Student: This site on the bacterial protein ApaG mixes acidic and basic side chains with small nonpolar ones and exposed backbone. How does an antibody complement such a patchwork?

The target sequence is MITEVTEGIKISVDTAYEPTHSQPVNSMFLFSYTITIENCGSETVRLLRRHWHIFESSGEKREVEGKGVVGEQPTLDPGDSHEYTSACDLSTEIGKMHGTYLMERSNTGERFYVNIPEFVMVVPHALN

The starting antibody Fv is VH: QVQLQESGPGLVKPSETLSLTCTVSGFFKRFFKWHWVRQAPGKGLEWLGVINYKGKTDYNTPFTSRLTISVDTSKNQFSLKLSSVTAADTAVYYCARSLNQLIEHWGQGTLVTVSS VL: EIVLTQSPDFQSVTPKEKVTITCRASQSVEINLHWYQQKPDQSPKLLIKHASQLLSGIPSRFSGSGSGTDFTLTINSLEAEDAATYYCQQTEDYPLTFGQGTKLEIK

Tutor: All structures and outcomes here are computed predictions, with nothing measured. HC and LC mark the binder's heavy and light chains, and unprefixed residues belong to the target. Numbering runs sequentially along each chain.

Student: Tell me whether HC F31->Y + HC F32->E + LC E92->S + LC Y94->F affects binding.

Tutor: It seems to: predicted binding weakens sharply. In the start, HC F31 lies against E18, L30, S32 and T85 through A87, HC F32 touches H21, and LC E92 forms a salt bridge with R49. LC Y94 has no stable partner. The variant cannot be placed reliably, so no single swap takes the blame. The start remains our baseline, the design each round builds on.

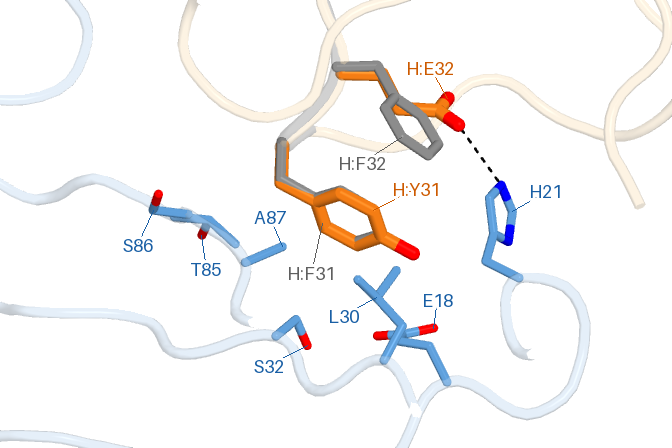
HC F31->Y + HC F32->E near E18, H21 and A87, with old side chains gray, new ones orange and target residues blue. Here and below, any dashes link polar atoms that lie close in one sampled model; the discussion ignores those that don't recur across predictions.

Student: Is HC F32->Y alone a favourable change?

Tutor: It is predicted to be neutral. Tyrosine keeps the ring contact with H21 and adds a hydrogen bond, which may only repay the cost of shedding water. The baseline stays.

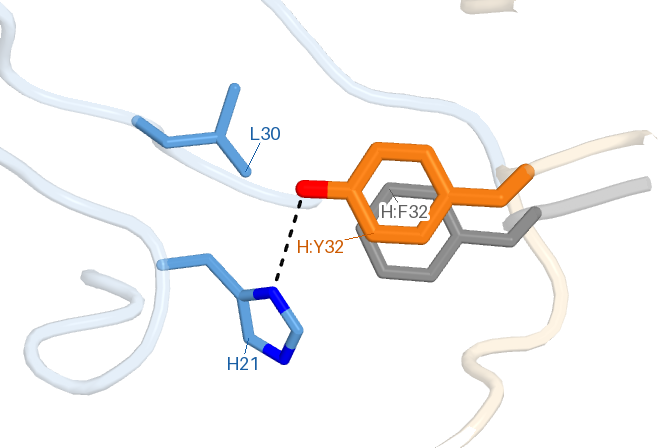
HC F32->Y beside H21 and L30.

Student: Could HC N100->H cost the binder some grip?

Tutor: Yes, the modelled grip loosens, so the swap is dropped. Both residues hydrogen-bond to S86 and the backbone of A87, so the contacts don't explain the loss.

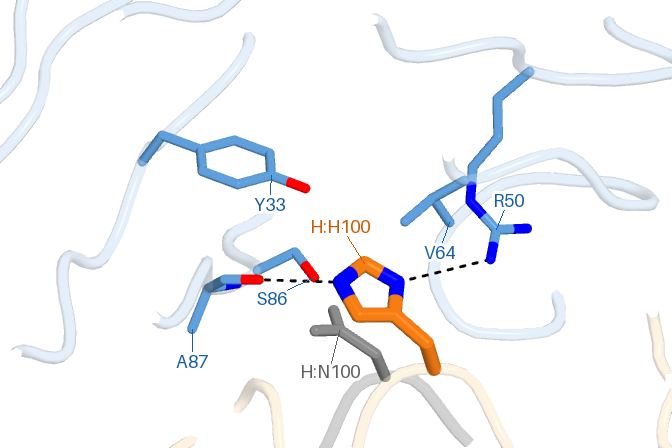
HC N100->H near R50, S86 and A87.

Student: Should HC N100->D bind worse than the baseline?

Tutor: No, it is expected to bind better. The hydrogen bonds to S86 and A87 give way to a salt bridge with R50. Aspartate is about asparagine's size, so the benefit probably comes from its negative charge. This becomes the baseline.

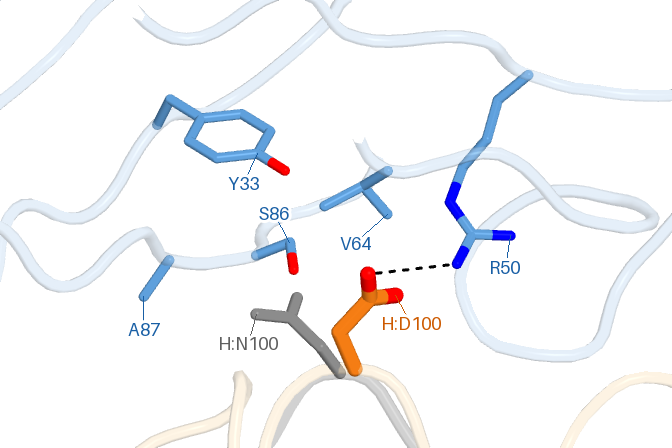
HC N100->D near R50, S86 and A87.

Student: How does HC F31->Y + LC K49->Y stack up?

Tutor: Far behind in predicted binding, so neither is kept. HC Y31 gains a hydrogen bond to E18 but loses contact with L30. LC Y49 escapes the like charge of R62 but gives up the salt bridge to D89. A poorly accommodated hydroxyl, the lost bridge, or both could be responsible.

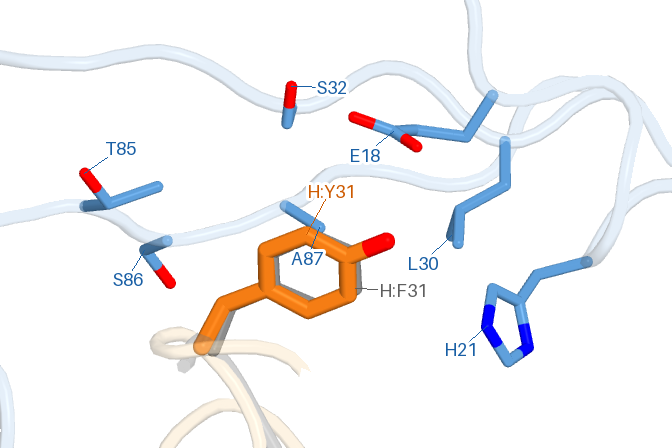
HC F31->Y among E18, L30, S32 and A87.

Student: Tell me whether HC R30->T + HC D100->I + LC I31->P + LC D93->G affects binding.

Tutor: Computed binding weakens greatly, and the baseline stands. The swaps remove side chains that touch T85 and pair with R50 and K67, while proline may distort the loop where LC I31 grazes E63 and E65. With no trustworthy bound structure, these causes remain guesses.

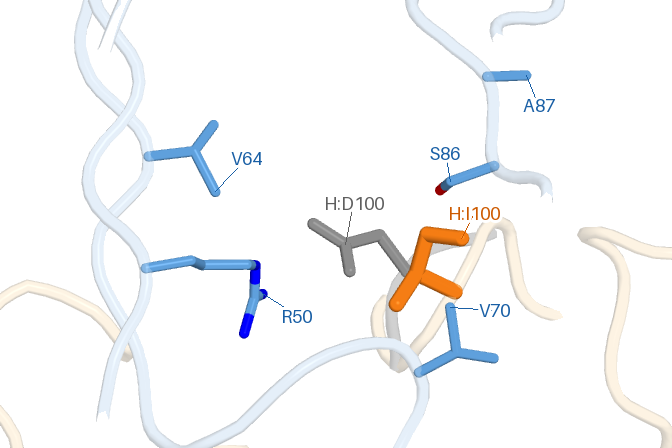
HC D100->I, overlaid on the earlier design's pose, near R50, V64 and V70.

Student: Is HC K29->E + LC E30->T favourable?

Tutor: Yes, the prediction is favourable, and both carry forward. LC T30 replaces a like-charge encounter with E65 by a hydrogen bond. HC E29 loses lysine's salt bridge and now faces E18 with the same charge, but it adds a hydrogen bond to H21, which HC F31 also comes to touch. The gains apparently outweigh that repulsion, though neither swap is tested alone.

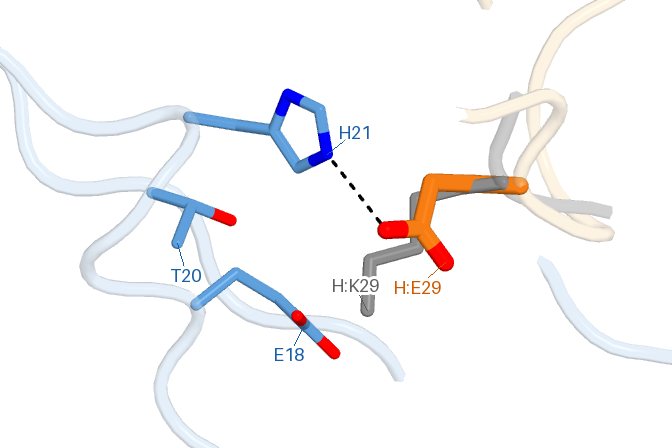
HC K29->E beside E18, T20 and H21.

Student: Could LC E92->D cost some grip?

Tutor: Yes, the predicted grip loosens, so glutamate stays. Both acids form a salt bridge with R49, leaving the difference unexplained by contacts. The longer side chain may simply reach with better geometry.

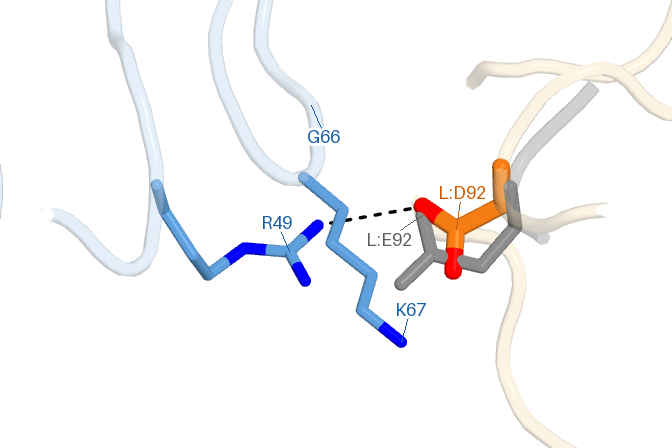
LC E92->D near R49, G66 and K67.

Student: Should LC Q53->E bind worse than the baseline?

Tutor: No, it is expected to bind about the same. In the baseline, glutamine hydrogen-bonds to the backbone of E63, whereas glutamate rests against R62 and forms a salt bridge. That looks like an even trade, and the baseline is unchanged.

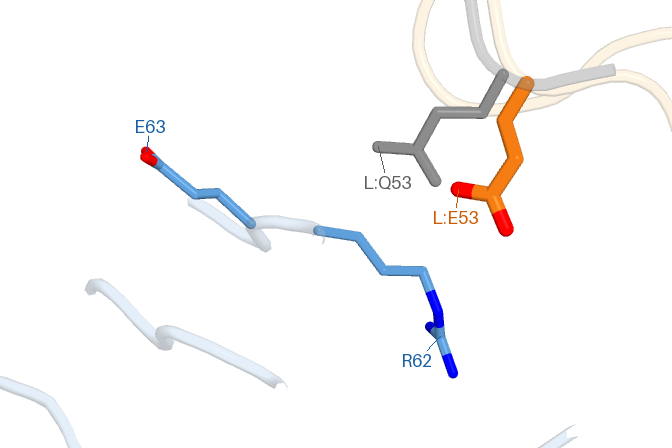
LC Q53->E beside R62 and E63.

Student: How does HC F31->V + HC D100->L compare?

Tutor: Its predicted binding falls far behind, and it is set aside. No dependable pose emerges, but valine probably cannot cover the ring's broad footprint, and leucine has no charge to offer R50.

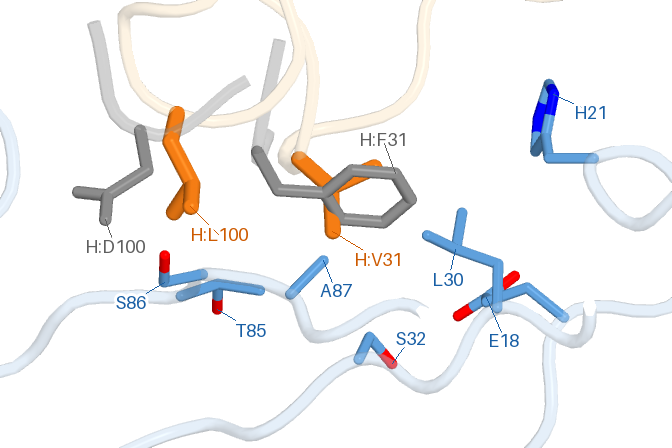
HC F31->V + HC D100->L, with E18, H21, L30 and A87.

Student: Tell me whether HC D100->L + LC T30->Y + LC Q53->H + LC E92->A affects binding.

Tutor: It seems to: modelled binding is much weaker, so none is retained. HC L100 touches V64 instead of pairing with R50, and LC A92 holds R49 only through its own backbone. LC Y30 hydrogen-bonds to E63 rather than E65, while LC H53 loses the E63 backbone bond and merely brushes E60 and R62.

Elsewhere, HC F27 replaces HC F31 against H21, HC N52 replaces HC K33 in bonding to the V70 backbone, and HC K56 bonds to the G71 backbone. These contacts plausibly fail to make up for the lost salt bridges.

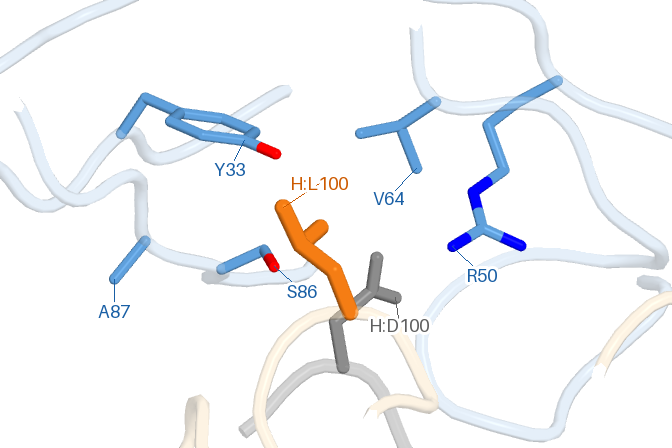
HC D100->L near R50, V64 and A87.

Student: Is HC F31->N + HC F32->L + HC K56->N + HC L99->T favourable?

Tutor: No, it is predicted to be strongly unfavourable, and the baseline holds. The original residues supply the broad aromatic contact, a ring against H21, a glancing touch on E72 and nonpolar contact with A87. The variant's placement is uncertain, but losing so much hydrophobic surface is a reasonable suspect.

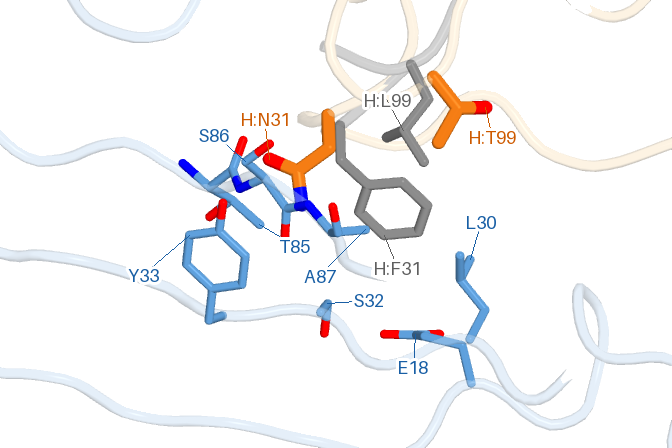
HC F31->N + HC L99->T, overlaid on the earlier design's pose, near L30, S32 and A87.

Student: Could HC F28->I + HC K33->R + HC Q101->L + LC Q53->E cost some grip?

Tutor: No, the computed grip tightens, and all four enter the baseline. HC L101 settles against V70, where glutamine only skims G71. HC R33 keeps contact with V70 but loses lysine's backbone hydrogen bond. LC E53 leaves the E63 backbone to lean on R62, and HC position 28 has no steady contact either way.

Meanwhile, HC K56 meets E72, LC Y94 meets G71, and HC E29 no longer sits close to E18. Nonpolar cover for V70 may help, but the credit cannot be divided. We know only that LC Q53->E alone is roughly neutral.

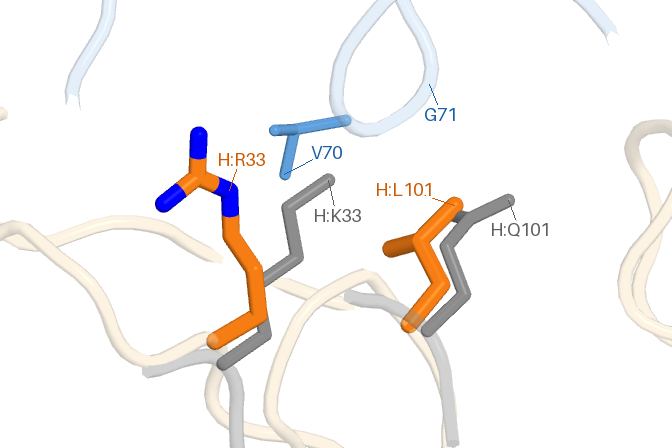
HC K33->R + HC Q101->L beside V70 and G71.

Student: Should HC R97->K bind worse than that baseline?

Tutor: No, predicted binding is about the same. Arginine only grazes H21, and lysine keeps the charge without a lasting contact. A hydrogen bond from HC R30 to T85 also disappears, apparently at little cost. The baseline keeps arginine.

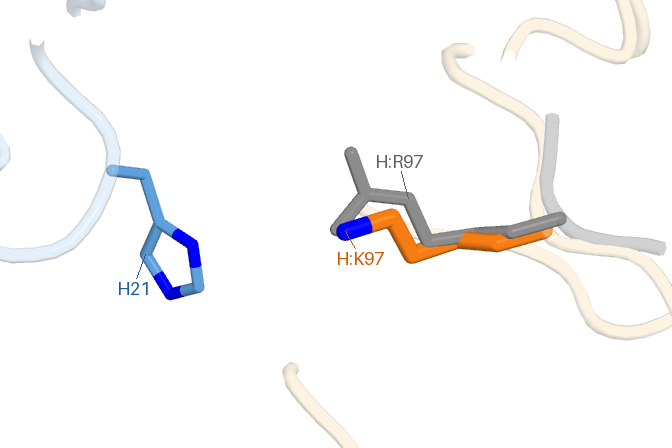
HC R97->K near H21.

Student: How does HC Y53->H + HC L99->I stack up?

Tutor: Ahead in predicted binding, so both are kept. HC I99 preserves leucine's contact with A87 and also reaches L30, suggesting that its branching suits this patch. HC position 53 has no stable target contact before or after, although an indirect contribution remains possible.

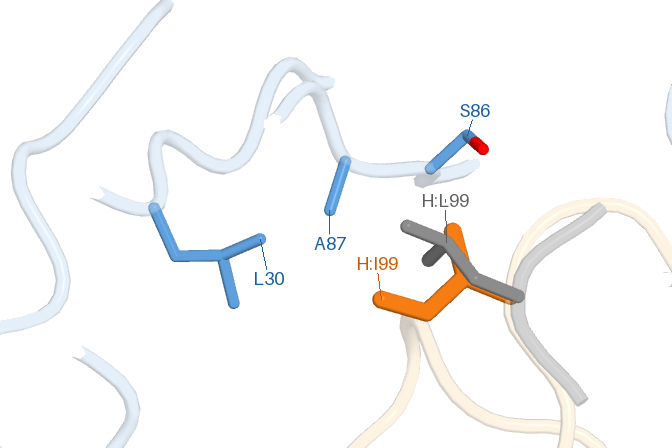
HC L99->I beside L30, S86 and A87.

Student: Which design is best overall?

Tutor: That one, with predicted binding far better than the start and a confidently modelled interface. It carries HC F28->I + HC K29->E + HC K33->R + HC Y53->H + HC L99->I + HC N100->D + HC Q101->L + LC E30->T + LC Q53->E.

Its sequence is VH: QVQLQESGPGLVKPSETLSLTCTVSGFIERFFRWHWVRQAPGKGLEWLGVINHKGKTDYNTPFTSRLTISVDTSKNQFSLKLSSVTAADTAVYYCARSIDLLIEHWGQGTLVTVSS VL: EIVLTQSPDFQSVTPKEKVTITCRASQSVTINLHWYQQKPDQSPKLLIKHASELLSGIPSRFSGSGSGTDFTLTINSLEAEDAATYYCQQTEDYPLTFGQGTKLEIK

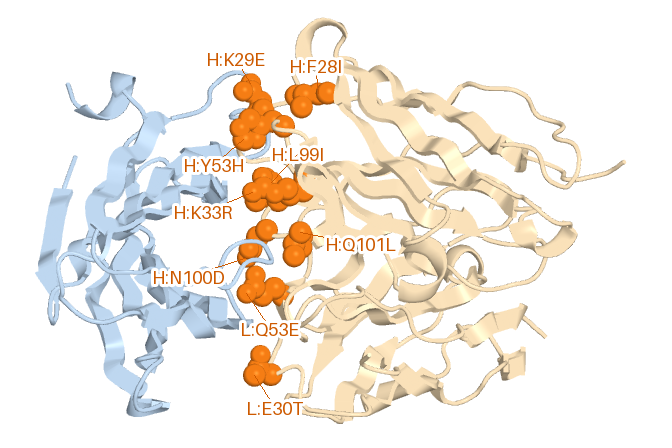
The whole final complex, with the target pale blue, the binder pale orange and side chains that differ from the start as orange spheres.

Student: So what does this target want from a binder?

Tutor: The predictions favour nonpolar contacts supported by well-placed charges. Phenylalanine at HC 31 spans the surface around L30 and A87, joined by isoleucine at HC 99, while leucine at HC 101 covers V70. Either phenylalanine or tyrosine at HC 32 suits H21.

The clearest single-swap evidence favours aspartate at HC 100 for R50, and glutamate over aspartate at LC 92 for R49. The best design also pairs LC D93 with K67 and LC K49 with D89, and has a small neutral residue at LC 30 in place of an acid near E65.

The predictions argue against histidine at HC 100, replacing HC F31, or stripping away the acids that meet R49, R50 and K67, though the last two warnings rest on combined swaps. An added hydrogen bond or salt bridge does not by itself promise better predicted binding, so weigh it against what it replaces.